Side-chain changes in an antibody Fv designed against a bacterial HTH-like domain

The surface covered by the binder was a largely helical face of a bacterial HTH-like domain-containing protein, together with the start of its chain and a nearby loop. Acidic and basic side chains lay among hydrophobic ones across this face. The binder, an antibody Fv, was mutated in steps, each made on the best design so far, here called the working design. All structures were computational predictions, and all outcomes came from scoring their interfaces rather than from measurement.

Target sequence: MKFETLTAILNDMYFNSEEGEAVVMIHLFGIKYAKEIKACDASMKQLAVSAGLQESYGTEISKGVKLAKFVWPKP

Starting Fv: VH: QVQLVQSGAEVKKPGASVKVSCKASGYTSTRDFYHWVRQAPGQGLEWMGRIFTDIGTAKYAPRLQDRVTMTRDTSTSTVYMELSSLRSEDTAVYYCAREFFDSDSEMDVWGQGTTVTVSS VL: DVVMTQSPLSLPVTLGQPASISCKSSQSLLGYQGNNLLNWFQQRPGQSPRRLIYKASNRDSGVPDRFSGSGSGTDFTLKISRVEAEDVGVYYCMQDFQPPYTFGQGTRLEIK

Computed backbone of the complex, before any changes:
């Protein structure tokens, strides 16, 4: 919904991740916030860059968004 | 209406820790940011950090990151701020404030403040 | 860190007269979607802060229309068209463009 809110959440999840789980947290971001991401009207690439991530991690966000149709995150 | 009710005043000695609670009532969401802001006597406002309650992840001000921890308990709609290794300059009123993450509901709700006094 | 600089720091005003407070940031606060990520807060004596303005120019719910925000990039202004007695307090700008979020030093508004 708000671009800056989504990028803040992604930044927090990525940079606060446990060792070896940074990309897992990008996937989890895409799973949990797929609806908000789709409504935001910004590219996955722009979300990644604005969150302080590598541009190529836009692909990992997209994978998470696609997974949202098939999985539930733990509470 | 959302209200934020904070825990009561605390008096601490240097070197101790303090944990301040902030309980939300009324309309609440697991997808909000809760900020902690402090104000030393006669001084301005200092942002300490924020917690996103959906994931429980936090971002801290770099000046405080080694001493501050923010947590939440979703079952009680409560967030916590713990500050360790207290110094006299940590004497302040500590506020929690909610930021609603959904873009078009820009509500800014502040707690009443919690006075923490650090004295030897 | 983004440095927020307010002026004036003290603002005595006659009741019914306008007031204007400046806030300057050390870098642009223009967000990706074209919003300026600048907030204005009011702190009345003995009270918690209250947000007045978000995204530089949007009034929060319940904020009187005599308050208005303007500006973009690095230069922002809060205006009160006609100062009332309840407007006494300290006014802070704050950026939420990037952590750490930072406040201006505050502007104390007093009735003279």
């Amino acid at each position: 919904m708000k671009f800056e809110t989504l990028t803040a959440i992604l930044n927090d999840m990525y940079f606060n991740s446990e060792e070896g789980e940074a990309v897992v947290m990008i996937h989890l971001f895409g799973i949990k916030y797929a609806k908000e991401i789709k409504a935001c009207d910004a590219s996955m690439k722009q979300l990644a860059v604005s969150a302080g991530l590598q541009e190529s991690y836009g692909t990992e966000i997209s994978k998470g968004v696609k997974l949202a149709k098939f999985v539930w995150p733990k509470p | 209406q959302v209200q934020l009710v904070q825990s009561g005043a605390e008096v601490k000695k240097p070197g101790a820790s303090v944990k301040v609670s902030c309980k939300a009532s009324g309309y609440t969401s697991t997808r909000d940011f809760y900020h902690w802001v402090r104000q030393a006597p006669g001084q301005g406002l200092e942002w300490m950090g924020r917690i996103f309650t959906d994931i429980g992840t936090a971002k801290y001000a770099p000046r405080l990151q080694d001493r501050v921890t923010m947590t939440r308990d979703t079952s009680t709609s409560t967030v916590y701020m713990e500050l360790s290794s207290l110094r006299s300059e940590d004497t302040a009123v500590y506020y929690c404030a909610r930021e609603f993450f959904d873009s078009d509901s820009e509500m800014d709700v502040w707690g009443q403040g919690t006075t923490v006094t650090v004295s030897s | 860190d983004v440095v927020m600089t307010q002026s004036p720091l003290s603002l005595p005003v006659t009741l019914g007269q306008p007031a204007s407070i400046s806030c300057k940031s050390s870098q642009s606060l223009l967000g990706y979607q074209g919003n300026n990520l600048l907030n204005w807060f009011q702190q009345r004596p003995g009270q918690s802060p209250r947000r007045l303005i978000y995204k530089a120019s949007n009034r929060d719910s319940g904020v009187p229309d005599r308050f208005s925000g303007s500006g973009s990039g690095t230069d922002f202004t809060l205006k009160i068209s006609r100062v009332e007695a309840e407007d006494v307090g300290v006014y802070y700008c704050m950026q939420d463009f990037q952590p750490p979020y930072t406040f201006g030093q505050g502007t104390r508004l007093e009735i003279k």

Residues are numbered sequentially along each chain, not by an antibody scheme. Binder residues are marked heavy or light.

The first step, light F97L, was predicted to be harmless but no improvement, and it was not kept. The phenylalanine in CDR-L3 had made no consistent contact, and the smaller leucine only grazed target E4.

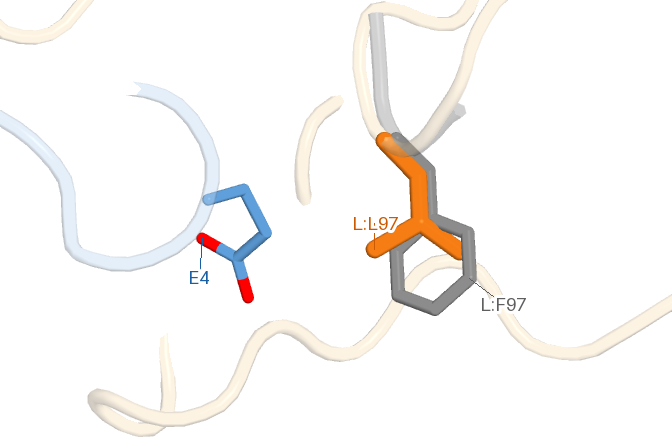
Light F97L near target E4, with the old binder laid onto the new pose, the old side chain in gray, the new one in orange and the target in blue. These views use one predicted model apiece and draw its polar contacts as dashes; some don't hold up in repeat predictions, and the text doesn't count them.

Heavy R50E was predicted to bind far worse. The arginine in CDR-H2 had formed a salt bridge with target D12, and the variant could not be placed on the target with confidence. Reversing the charge probably turned an attraction into a repulsion between two carboxylates.

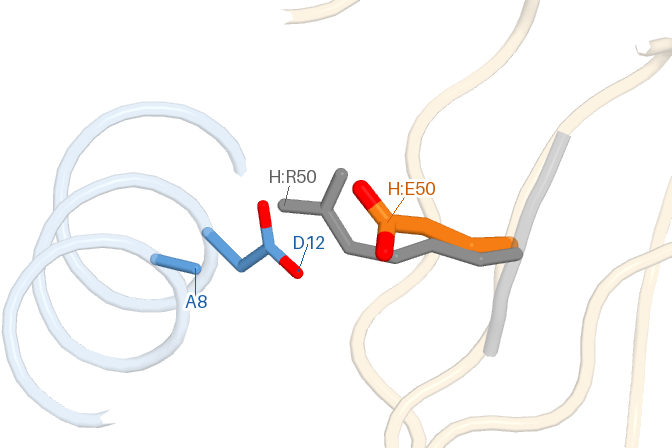
Heavy R50E laid onto the earlier design's pose, with target A8 and D12.

With light N35D the score was essentially unchanged, and the working design stood. Neither asparagine nor aspartate at this CDR-L1 position engaged the target steadily, which may explain why the added charge was tolerated. Elsewhere, heavy K59 gained a hydrogen bond to target N11.

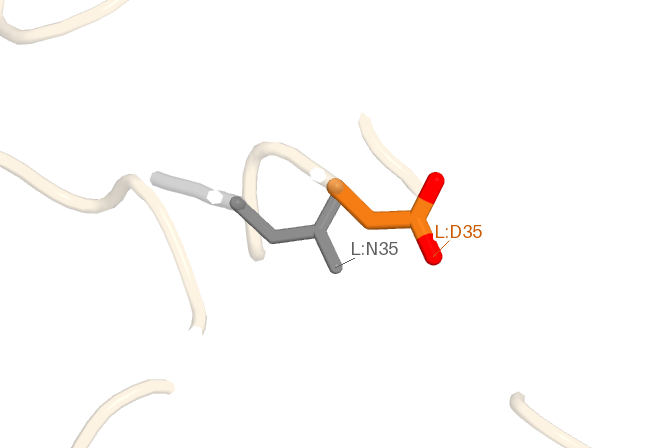
Light N35D, with no target residue near enough to be drawn.

Heavy R31A and heavy D54P, made together, were far inferior by the score. Heavy R31 in CDR-H1 had formed a salt bridge with target E36, rested against target Y33 and hydrogen-bonded to the backbone of target K32. Heavy D54 in CDR-H2 had paired with the charge of that lysine and hydrogen-bonded to that tyrosine. No reliable pose remained. Both charges were gone and proline may have distorted the loop, but the share of each mutation could not be separated.

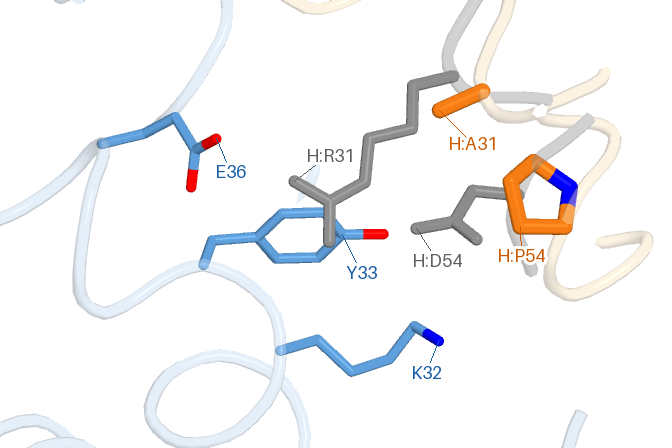
Heavy R31A and D54P laid onto the earlier design's pose, with target K32, Y33 and E36.

Heavy R50T was predicted to be very harmful. The model again gave no dependable placement. Threonine is neutral and short, and cannot replace the salt bridge to target D12, which suggested that losing the arginine was costly even without an added repulsion.

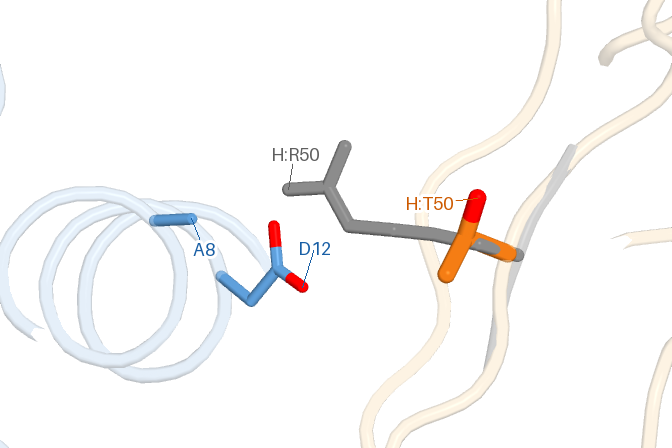
Heavy R50T laid onto the earlier design's pose, with target A8 and D12.

The next step combined heavy A58T with heavy M107I, and the variant, predicted to bind better, became the working design. Heavy T58 in CDR-H2 kept the backbone hydrogen bond that alanine had made to target N16, while heavy position 107 in CDR-H3 had no stable contact before or after. The gains appeared in neighbouring residues: heavy T57 settled against target M13, and heavy K59 hydrogen-bonded to target N11 and lay against target D12. CDR-H2 may have become better seated, although neither mutation could be credited alone.

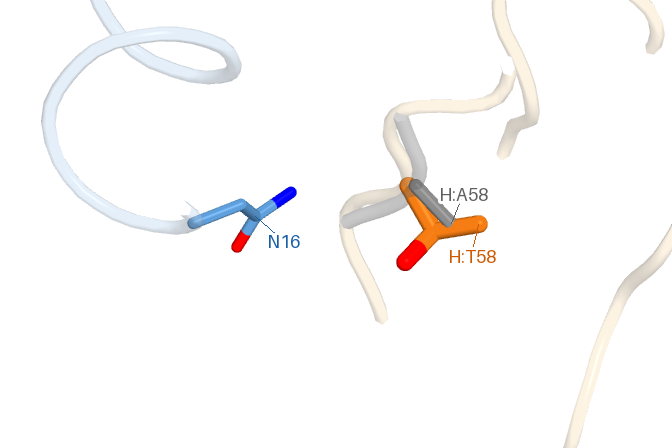
Heavy A58T with target N16.

Predicted binding was far worse with heavy I55D. The isoleucine in CDR-H2 had nestled against target M13 and K32, whereas the variant had no trustworthy pose. Methionine and the aliphatic stem of lysine offer a nonpolar surface, where a short carboxylate would probably be costly to strip of water.

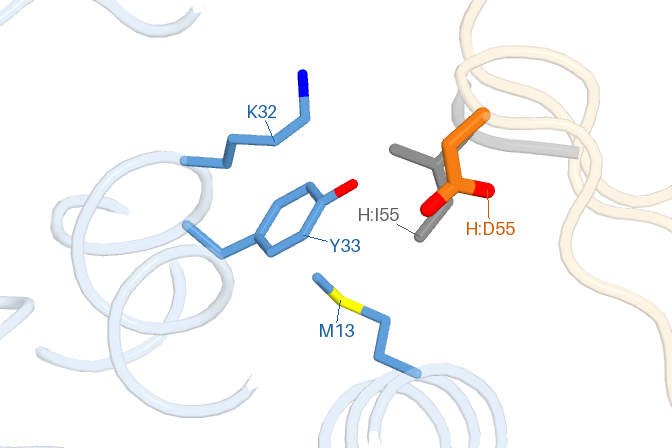
Heavy I55D laid onto the earlier design's pose, with target M13, K32 and Y33.

Heavy F101W was neither superior nor inferior by the score and was not adopted. The phenylalanine in CDR-H3 had touched target M1, T5, I9, Y33 and E36, of which tryptophan retained only M1. Light Y32 and Q33 also lost some contacts, while heavy F33 gained one with target A8. These changes did not explain why the score held.

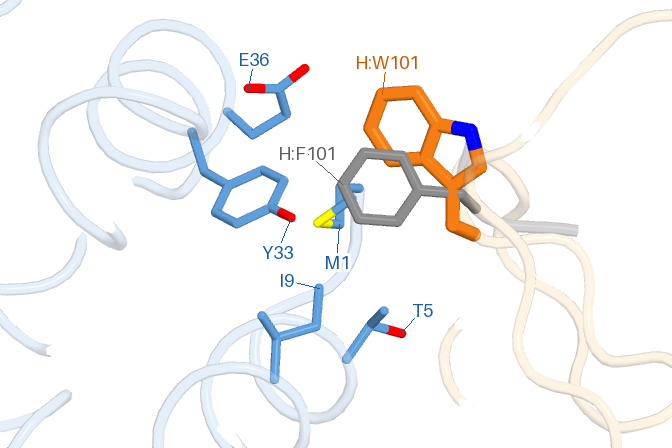
Heavy F101W with target M1, T5, I9, Y33 and E36.

Heavy I55R was predicted to be harmless, without displacing the working design. Arginine still lay against target M13 and reached target L28, but brought its positive charge close to target K32. Its long stem may have partly stood in for isoleucine. Elsewhere, heavy F33 and R50 met target A8 and heavy T57 met target N16, while heavy K59 left target D12.

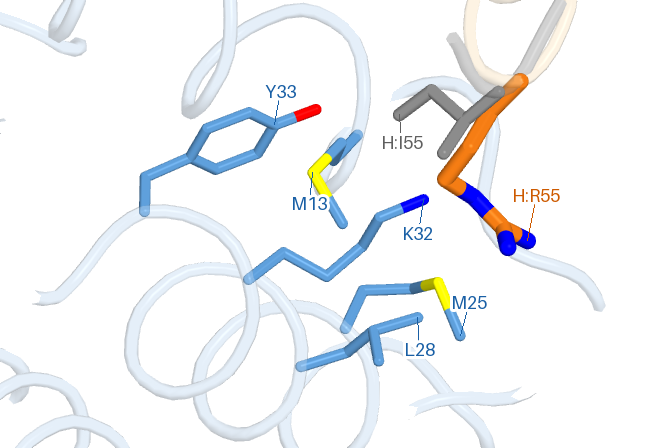
Heavy I55R with target M13, M25, L28, K32 and Y33.

Heavy K59D gave a design far inferior by the score. The lysine in CDR-H2 had hydrogen-bonded to target N11 and rested on target D12, and aspartate instead put a like charge beside the latter. The salt bridge from heavy R50 to target D12 also disappeared, as did the contact of heavy T57 with target M13, so the repulsion seemed to unsettle neighbouring interactions.

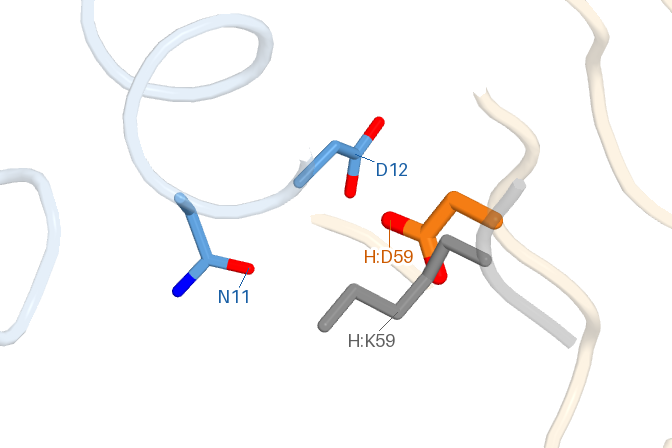
Heavy K59D with target N11 and D12.

Light F97L, now tried in the presence of heavy T58 and I107, was predicted to be helpful and was carried forward. Leucine again only brushed target E4, where phenylalanine had made no lasting contact. In the other chain, heavy R50 came against target A8, heavy T57 reached target N16 and heavy T58 added a hydrogen bond to it, while heavy K59 lost touch with target D12. The benefit therefore appeared indirect and, given the earlier neutral result, possibly dependent on the surrounding sequence.

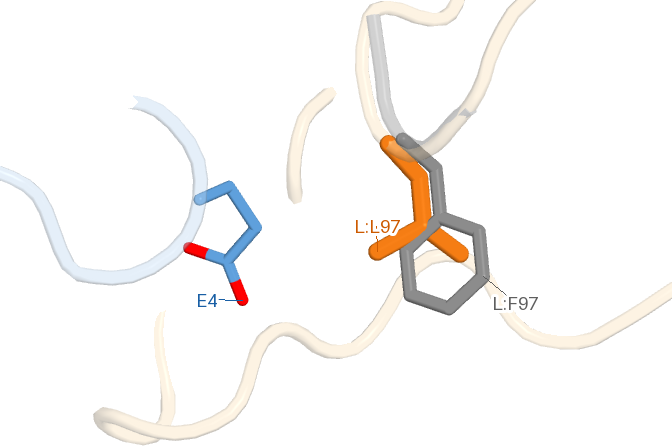
Light F97L with target E4.

Heavy I55R was repeated on this working design and was predicted to bind far worse. Arginine lay against target M13 and L28, where isoleucine had met target M13 and K32. This packing resembled that of the earlier attempt and did not account for the different outcome.

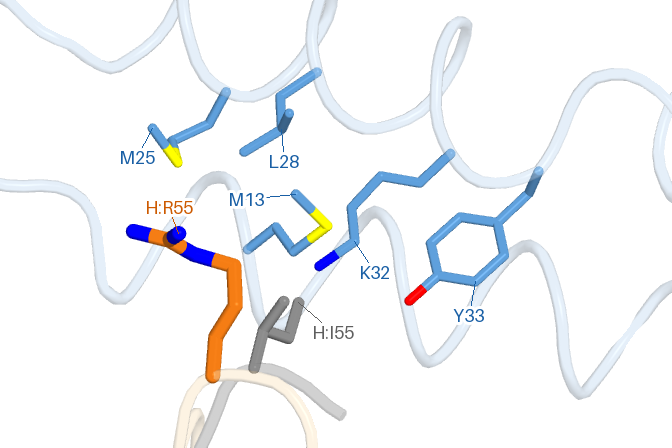
Heavy I55R with target M13, M25, L28, K32 and Y33.

Light L37H was inferior by the score. Histidine at this CDR-L1 position preserved the leucine's contact with target E4 and added a hydrogen bond to it, and heavy F33 and E106 gained packing against target T5 and K2, respectively. However, the contacts with target A8 and N16 that had accompanied light F97L were lost, which may have outweighed the gains.

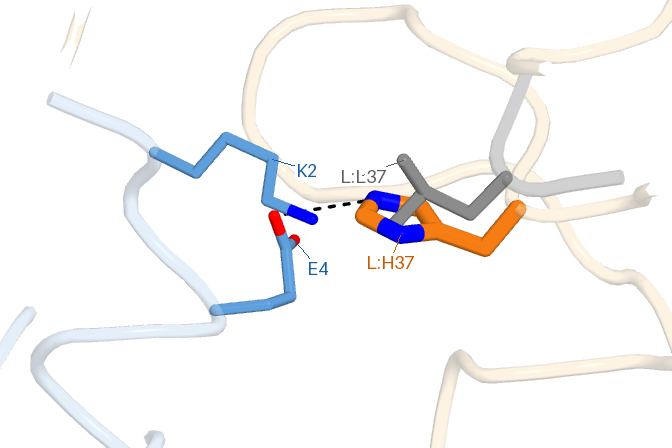
Light L37H with target K2 and E4.

The prediction for heavy R50L was that it would be very harmful. Arginine had both rested on target A8 and paired with target D12, while leucine made no consistent contact. Heavy T57 picked up a hydrogen bond to target D12, but heavy R31 lost its hold on target Y33 and E36. Acidic, polar and hydrophobic replacements had now all fared badly, pointing to a need for the reach and positive charge of arginine.

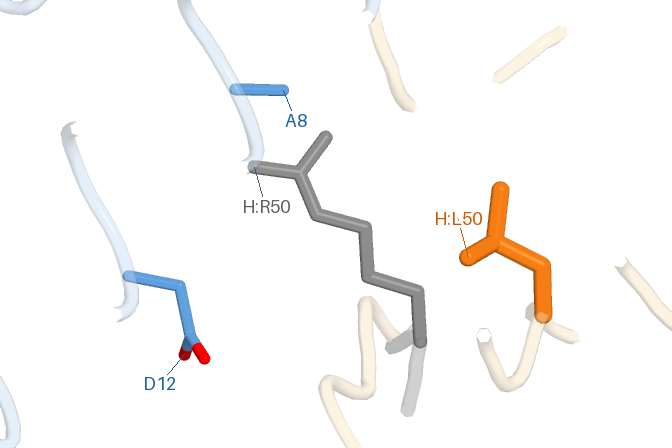
Heavy R50L with target A8 and D12.

Heavy R31E together with heavy S103Y was predicted to bind far worse. Glutamate gave up the arginine's interactions with target K32, Y33 and E36 and set a negative charge near the last of these. Heavy position 103 in CDR-H3 had no steady partner as serine or tyrosine. The charge reversal was the likelier cause, though it was not tested alone.

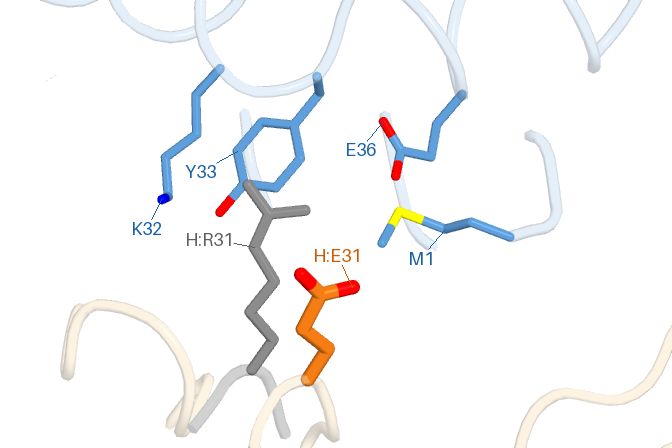
Heavy R31E with target M1, K32, Y33 and E36.

Light D96N was superior by the score and entered the working design. The aspartate in CDR-L3 had formed a salt bridge with target K2, which the neutral asparagine scarcely reached, so the contacts did not explain the gain. Heavy E106 also paired with that lysine, and one possibility is that another carboxylate there cost more to desolvate than it returned.

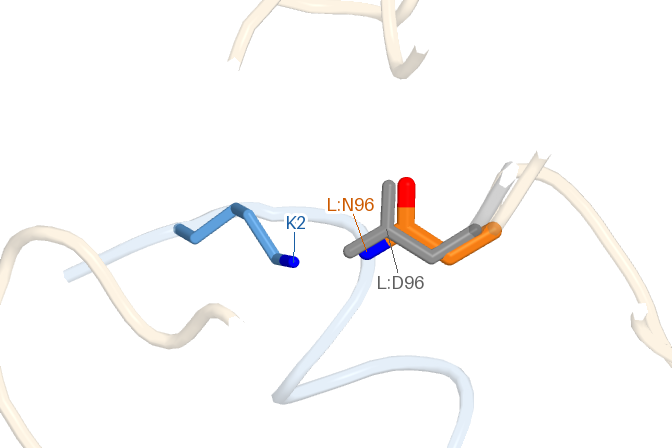
Light D96N with target K2.

Light Y32S was predicted to be strongly harmful. The tyrosine in CDR-L1 had spread across target F3, A42 and Q46, with a backbone hydrogen bond to target E4. Serine made only a hydrogen bond to target S50, and heavy-chain contacts shifted too, with heavy F101 leaving target I9. A small hydroxyl side chain apparently could not replace the broad surface of the ring.

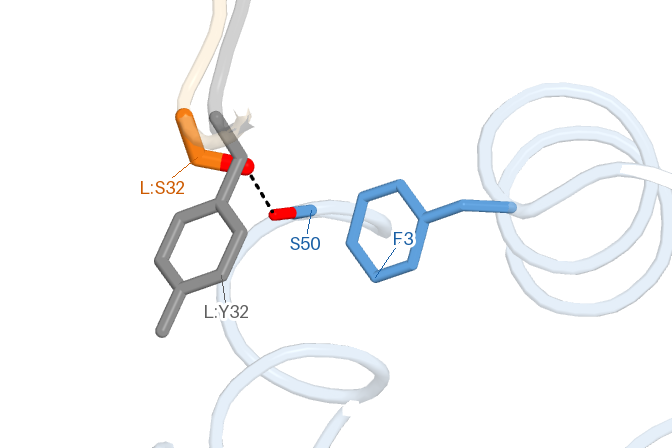
Light Y32S with target F3 and S50, the old binder laid onto the new pose.

With heavy I55F, binding was predicted to be worse. Phenylalanine kept the isoleucine's contacts with target M13 and K32 and extended to target L28 and Y33. Touching more of the target thus brought no benefit, perhaps because the rigid ring fitted less comfortably than a branched aliphatic chain.

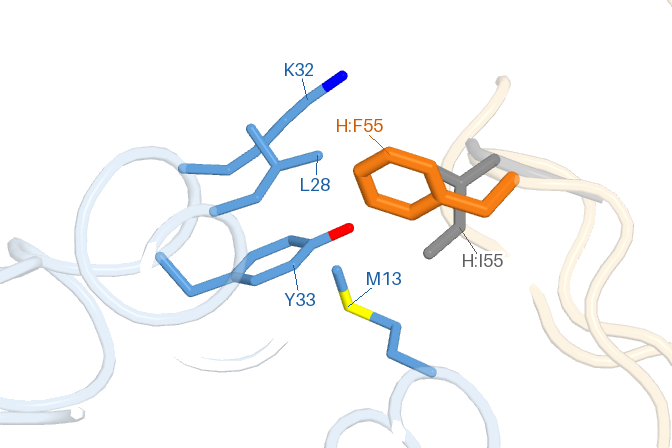
Heavy I55F with target M13, L28, K32 and Y33.

The best design overall carried heavy A58T and M107I with light D96N and F97L. It was far superior to the starting Fv by the score, and its interface was predicted with confidence.

Final Fv: VH: QVQLVQSGAEVKKPGASVKVSCKASGYTSTRDFYHWVRQAPGQGLEWMGRIFTDIGTTKYAPRLQDRVTMTRDTSTSTVYMELSSLRSEDTAVYYCAREFFDSDSEIDVWGQGTTVTVSS VL: DVVMTQSPLSLPVTLGQPASISCKSSQSLLGYQGNNLLNWFQQRPGQSPRRLIYKASNRDSGVPDRFSGSGSGTDFTLKISRVEAEDVGVYYCMQNLQPPYTFGQGTRLEIK

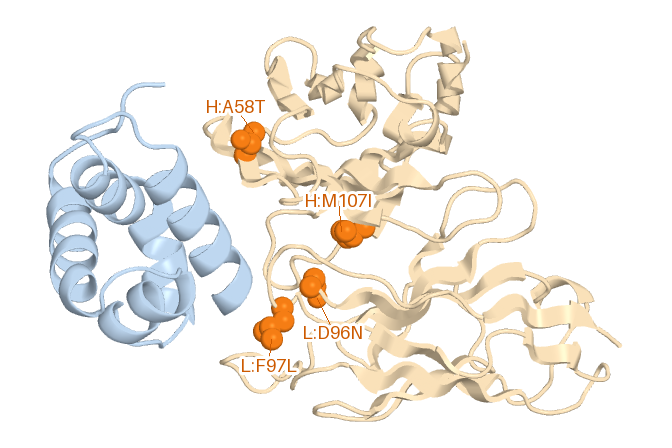
The whole final complex, with the target in pale blue, the binder in pale orange and the side chains that differ from the start as orange spheres.

Taken together, the predictions favored charges matched to those of the target. The clearest case was arginine at heavy 50, opposite target D12. Heavy R31 facing target E36 and heavy D54 facing target K32 also appeared valuable, although both were changed only alongside another mutation. For packing, the predictions favored an aromatic side chain at light 32 over target F3, A42 and Q46, a compact hydrophobic isoleucine at heavy 55 against target M13, and leucine over histidine at light 37. Heavy F33, F52 and F101 covered the patch around target I9; of these only heavy 101 was varied, and it tolerated tryptophan.

The predicted gains came from modest changes around these central contacts: threonine at heavy 58 paired with isoleucine at heavy 107, and then leucine at light 97 and neutral asparagine at light 96. The predictions argued against replacing heavy R50, shrinking light Y32, or placing acidic side chains near target D12 and probably E36. They also discouraged charged or bulkier residues at heavy 55, where arginine was tolerated in one background but heavily penalized in the next.